Side-chain preferences of a minibinder against a tyrocidine synthase 3 carrier domain

The target was a carrier domain of tyrocidine synthase 3, a nonribosomal peptide synthetase from Brevibacillus parabrevis. Its sequence was: APRNATEQQLAAIWQEVLGVEPIGITDQFFELGGHSLKATLLIAKVYEYMQIELPLNLIFQYPTIEKVADFITHKR

The site was a mostly helical surface that mixed hydrophobic and charged residues. The 93-residue minibinder facing it began as: SEEERRAVRRLAKQIAKQIKHLQKKIKRYQKVAARRGTKRMARQVDDRAESLPLIAGAIDRVIKMGASPAALRSILAIIYMVDLELDAIKANN

Modelled complex:
Amino acid sequence: APRNATEQQLAAIWQEVLGVEPIGITDQFFELGGHSLKATLLIAKVYEYMQIELPLNLIFQYPTIEKVADFITHKR
Amino acid sequence: SEEERRAVRRLAKQIAKQIKHLQKKIKRYQKVAARRGTKRMARQVDDRAESLPLIAGAIDRVIKMGASPAALRSILAIIYMVDLELDAIKANN
């Protein structure tokens, strides 16, 4: 379950992009039906909703809400 | 800067061109999947078909919000990867 506001926001975006709920913060994006086109949509929505530009490779290296949220938190 | 704005416009055109290319390829591959009767290929291709219009709208919105040329170059790179993924889907089914 999401543990903070950042994880809650990411979970909402993950659910919107993947069309799946519930989503756990350790669930793998690409195992839930994710692919490169949906990863593009995810990056765009994170920018749109959170004003954070995620690097190209982040979702491919760190394909979970938990890891992405950790990245965002340590960038702040 | 004026140079960054020109780069954004150039990248936006490239992205739009690639999205149109992908739309055409997806339509062709949907016909291939139907002819082969392969449900797996059909699901993979149809999933991309459903996602693609959403991507176009989202990219347009982030450009208007001031997305950097670096962000747009990253998006373009991923869109090129989608082209390769479609080729792999066809080849593996």

No binding was measured, and every structure and outcome described here was predicted by computer. Initially, the binder's second helix lay along target residues from His35 to Glu48, the following loop met target Tyr47 and Glu53, and the third helix covered target Ser36, Leu37, Leu56 and Phe60. Each variant added one binder mutation to the working design, meaning the best so far, and only improvements were carried forward.

Carrying Ile75Asn, the binder was predicted to bind less well than the starting design. This third-helix isoleucine had only grazed target Thr40. Asparagine made fuller contact, but binder Ile78 lost its contact with target Leu56. An amide is costly to bury without hydrogen-bond partners, which may explain the setback.

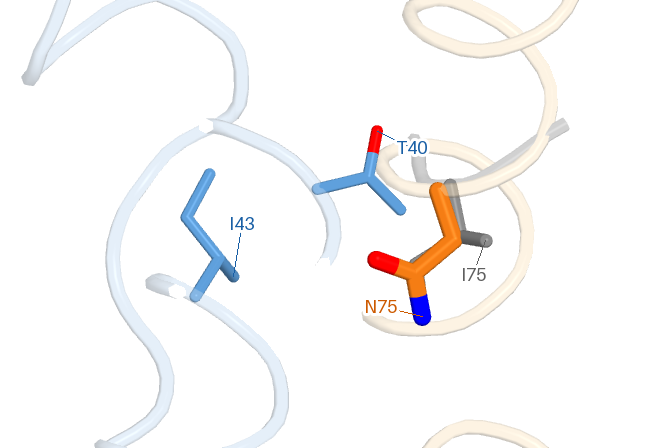
Ile75Asn is shown with the old side chain in gray, the new one in orange, and target Thr40 and Ile43 in blue. In every panel, a dashed line is a polar contact in that particular model; some don't hold up in repeat predictions, and the text doesn't count them.

When introduced into the second helix, Val62Leu had essentially no effect on predicted binding. Leucine rested against target Ala44 and Tyr47 just as valine had, so its extra carbon reached no new partner.

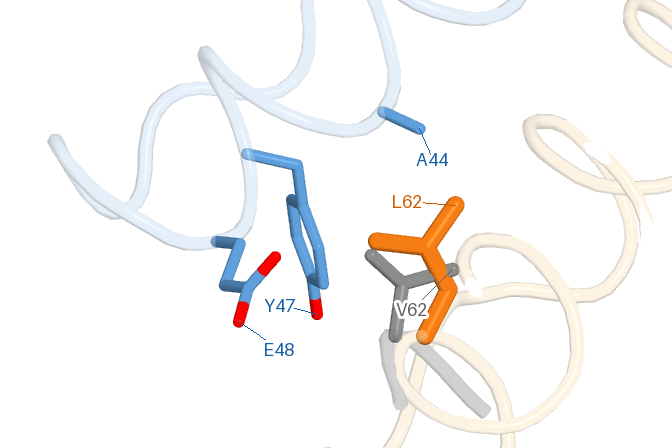
Val62Leu is shown beside target Ala44, Tyr47 and Glu48.

Between Asp47Gln and the working design, the predicted advantage went to the working design. The second-helix aspartate had formed a hydrogen bond to target His35 and a salt bridge to target Lys38. Neutral glutamine kept neither and merely brushed the histidine, suggesting that the negative charge mattered.

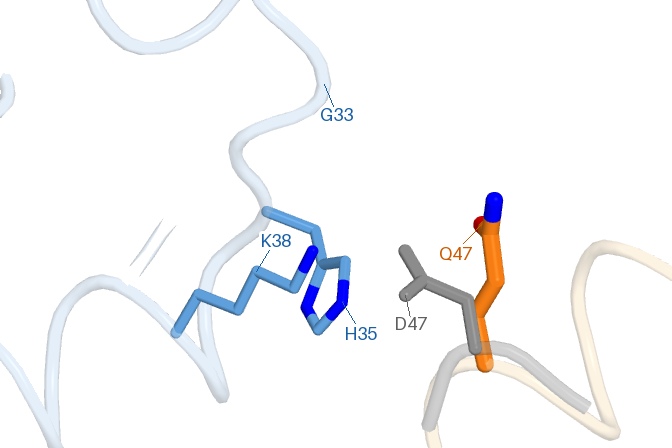
Asp47Gln is shown with target Gly33, His35 and Lys38.

With Arg61His, the binder was impaired in modelled binding. From the second helix, arginine had lain against target Glu48 and formed a salt bridge with it, despite the like charge of target Lys45 nearby. Histidine, shorter and mostly neutral, would be a poor substitute, but the variant could not be placed reliably, so its contacts remained unknown.

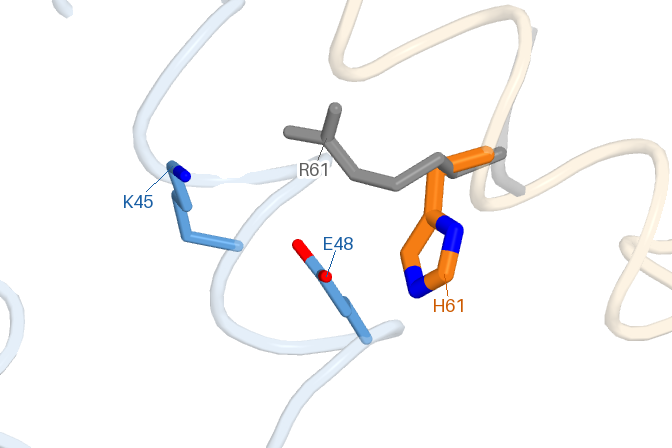
Arg61His is shown near target Lys45 and Glu48.

Placed in the third helix, Ala71Arg weakened predicted binding. Alanine had made only marginal contact with target Glu53. Although arginine could in principle pair with that glutamate, the modelled complex was too uncertain to show such a pair or explain the loss.

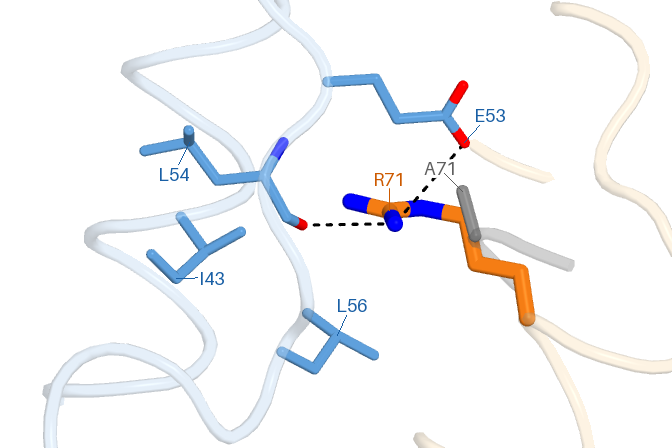
Ala71Arg is shown with target Ile43, Glu53, Leu54 and Leu56.

Arg48Tyr against the working design was roughly a tie in computed binding. Both side chains reached from the second helix to lie against target His35 and Leu37. The aromatic ring apparently substituted for the long hydrocarbon stem of arginine.

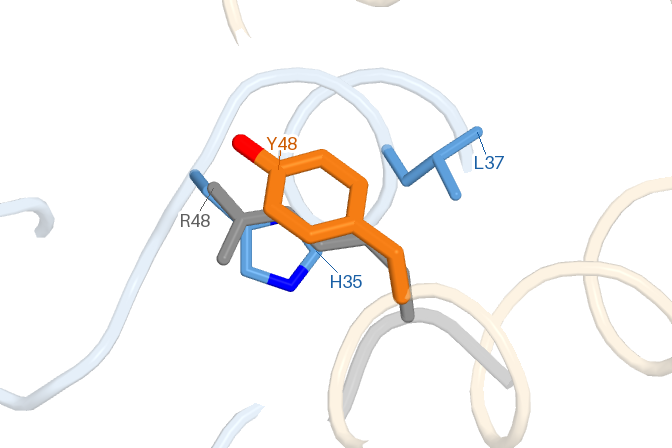
Arg48Tyr is shown beside target His35 and Leu37.

Carrying Val62Tyr, the binder was about unchanged in predicted binding. Tyrosine kept valine's contacts with target Ala44 and Tyr47 and added a hydrogen bond to target Glu53. However, binder Ala67 lost its packing and backbone hydrogen bond with target Tyr47, so gain and loss may have cancelled.

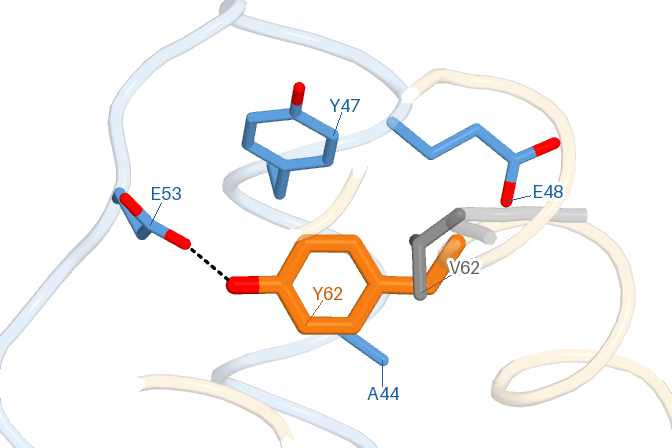
Val62Tyr is shown with target Ala44, Tyr47, Glu48 and Glu53.

Introducing Ile55Trp into the second helix made little difference to modelled binding. Tryptophan covered target Leu37, Thr40 and Leu41, as isoleucine had. Meanwhile binder Leu54 parted from target Leu41, and binder Ala67 from target Tyr47, perhaps offsetting any benefit of the larger ring.

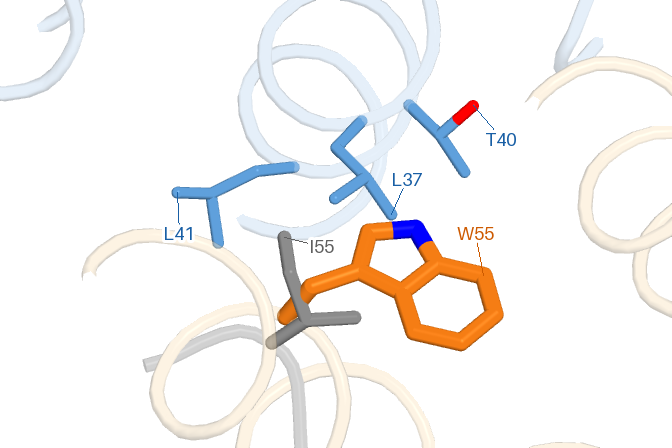
Ile55Trp is shown against target Leu37, Thr40 and Leu41.

Comparing Arg61Val with the working design, the binding prediction favored the working design. Valine still touched target Glu48 but could not form arginine's salt bridge. Together with the histidine variant, this suggested that the position benefited from a long, positively charged side chain.

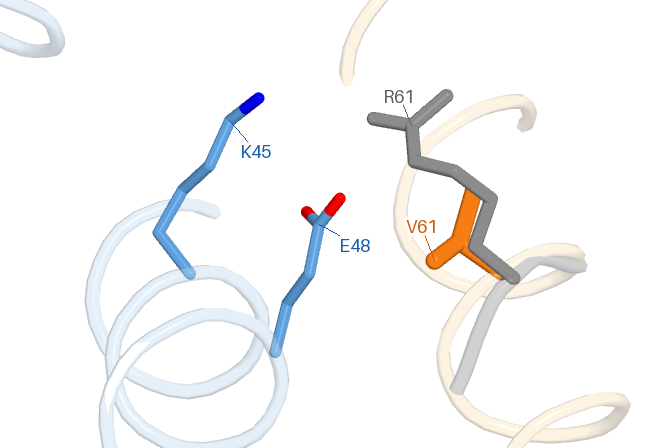
Arg61Val is shown near target Lys45 and Glu48.

Bearing Ile75Thr, the binder was expected to bind more weakly. Threonine, like isoleucine, scarcely reached target Thr40, so the local contact explained little. Elsewhere, binder Ser68 lost its backbone hydrogen bond to target Glu53, and binder Met81 left target Phe60. Both polar substitutions here had fared worse, hinting that a hydrophobic residue helped seat the helix.

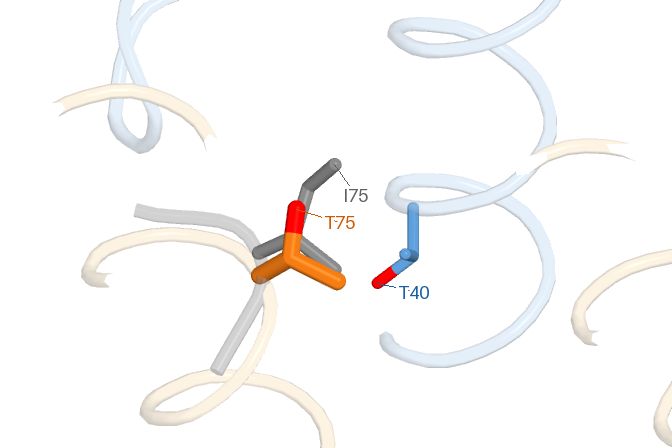
Ile75Thr is shown beside target Thr40.

When introduced into the binder, Arg48Asn impaired predicted binding. Asparagine retained arginine's contact with target Leu37 but lost the one with target His35. Since tyrosine had kept both and tied, reach seemed more important here than charge.

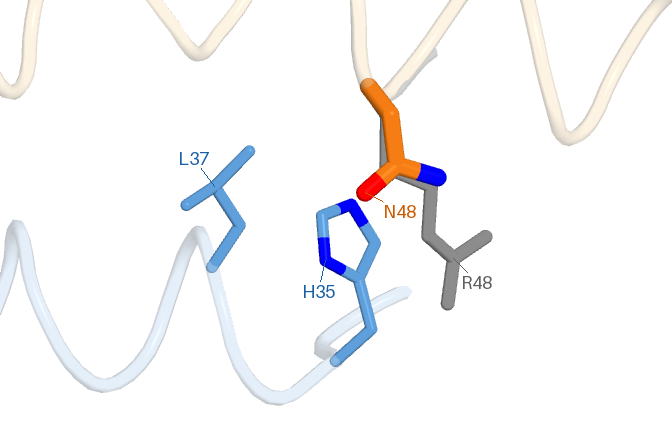
Arg48Asn is shown with target His35 and Leu37.

Val82Gln and the working design came out about level in modelled binding. The third-helix valine had sat against target Ser36 and Leu37. Glutamine stayed against the leucine and made hydrogen bonds to its backbone and to the serine, but binder Ser51, Arg61 and Ile78 lost packing contacts. Those losses, and the cost of stripping water from an amide, may have absorbed the gain.

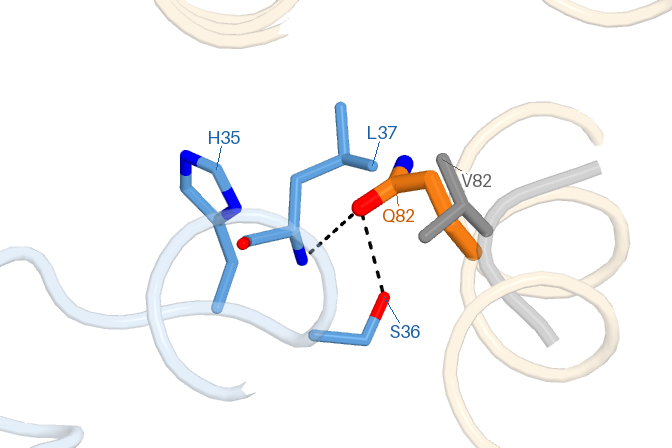
Val82Gln is shown near target His35, Ser36 and Leu37.

Carrying Ala71Leu, the binder was greatly improved in predicted binding, and this variant replaced the start as the working design. Where alanine had hardly reached target Glu53, leucine settled against both that residue and target Tyr47. It probably filled underused space beside the aromatic ring. Given the arginine result, the benefit seemed to depend on hydrophobic character and shape as well as size.

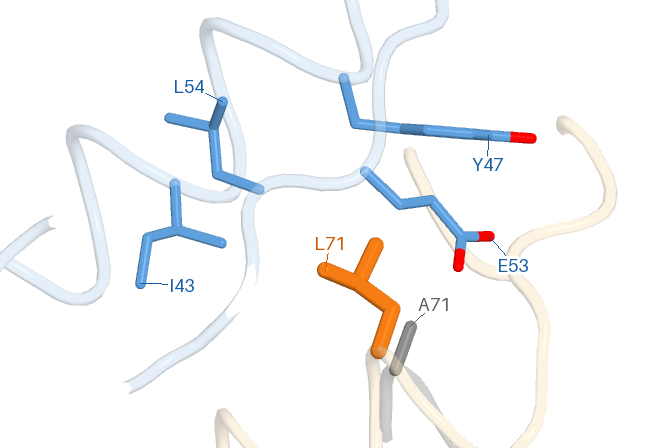
Ala71Leu is shown with target Ile43, Tyr47, Glu53 and Leu54.

Added to that design, Ile78Leu improved computed binding and was kept. The third-helix isoleucine had contacted target Ser36, Leu56 and Phe60, whereas leucine met target Ala39 and Leu56. Binder Met65 also gained contact with target Tyr47, and binder Glu85 regained packing against target Ser36 and a hydrogen bond to its backbone. As the two side chains are isomers, the different branching probably let the helix sit better.

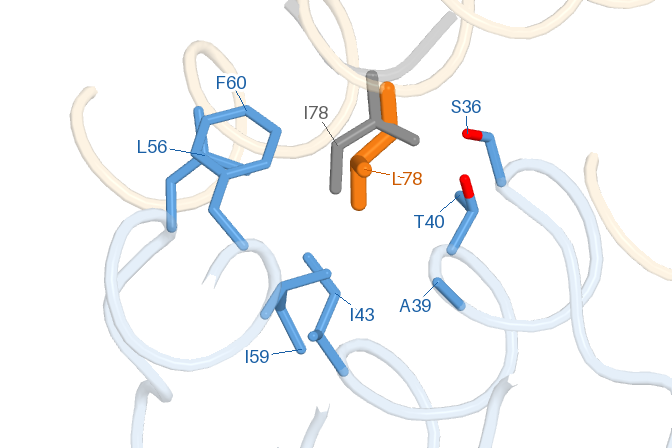
Ile78Leu is shown among target Ser36, Ala39, Thr40, Ile43, Leu56, Ile59 and Phe60.

Set against the working design, Ala67Glu was at a disadvantage in predicted binding. The loop alanine had nestled against target Tyr47 and made a backbone hydrogen bond to it. Glutamate held no consistent contact, and the backbone hydrogen bonds of binder Met65 and Ser68 to the target also disappeared. A larger, acidic residue may have unsettled the loop near the target's own glutamates.

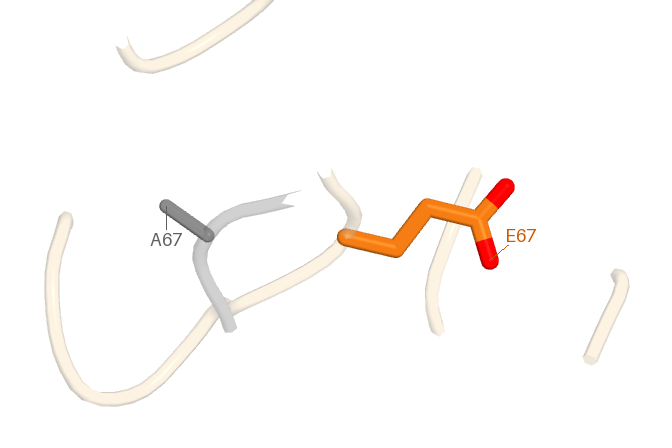
Ala67Glu is shown with the old binder superimposed on the new pose, and no target residue near enough to draw.

With Val82Ala, the binder was improved in modelled binding, and this variant became the working design. Alanine kept valine's contact with target Leu37 and gave up the one with target Ser36. Losing a contact does not itself explain a gain, although the smaller side chain may have eased a tight fit.

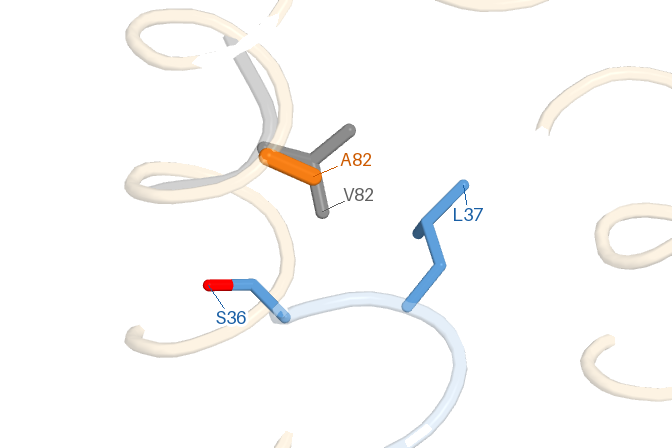
Val82Ala is shown beside target Ser36 and Leu37.

Introduced at the same position, Ala82Tyr severely impaired predicted binding. Tyrosine touched target Leu37 as alanine had, but binder Arg48 lost its packing against that leucine, and binder Arg61 its packing against target Glu48. The rigid ring may have shifted the binder, whereas the flexible, hydrogen-bonding glutamine had been tolerated in the earlier design.

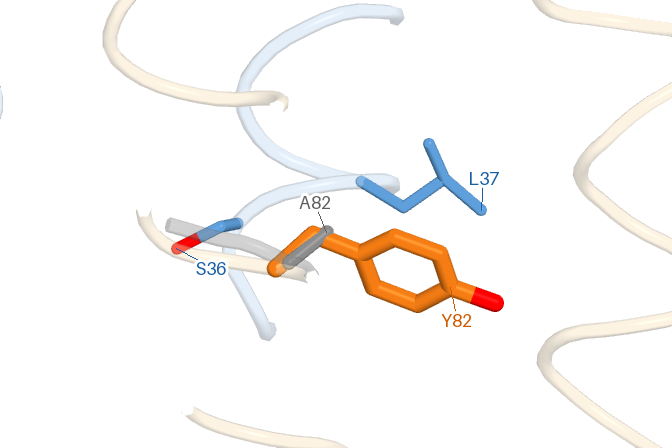
Ala82Tyr is shown beside target Ser36 and Leu37.

The best design overall combined Ala71Leu, Ile78Leu and Val82Ala, all in the third helix. It was predicted to bind far better than the start, and its interface was modelled with confidence. Its sequence was: SEEERRAVRRLAKQIAKQIKHLQKKIKRYQKVAARRGTKRMARQVDDRAESLPLIAGAIDRVIKMGASPALLRSILALIYMADLELDAIKANN

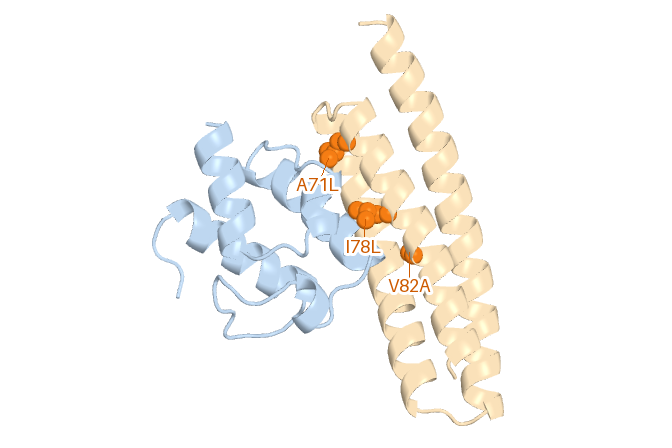
The whole final complex is shown with the target in pale blue, the binder in pale orange, and the side chains that differ from the start as orange spheres.

Against this target, the predictions favored a third helix with closely fitted hydrophobic side chains. The largest gain came from leucine at binder position 71, which in the final complex met target Ile43, Tyr47 and Glu53. Also favored were leucine at 78 against target Ala39, Thr40 and Leu56, isoleucine at 75 against target Thr40, and a small alanine at 82 against target Leu37.

On the second helix, the predictions favored complementary charges, with binder Asp47 facing target Lys38 and binder Arg61 facing target Glu48. Binder position 48 did best with a side chain long enough to span target His35 and Leu37, while extra bulk at 55 and 62 brought no benefit. In the loop, binder Ala67 suited the close approach to target Tyr47. The changes to avoid, as modelled, were removing either salt bridge, shortening 48 to asparagine, and placing polar residues at 75, arginine at 71, glutamate at 67 or, above all, tyrosine at 82.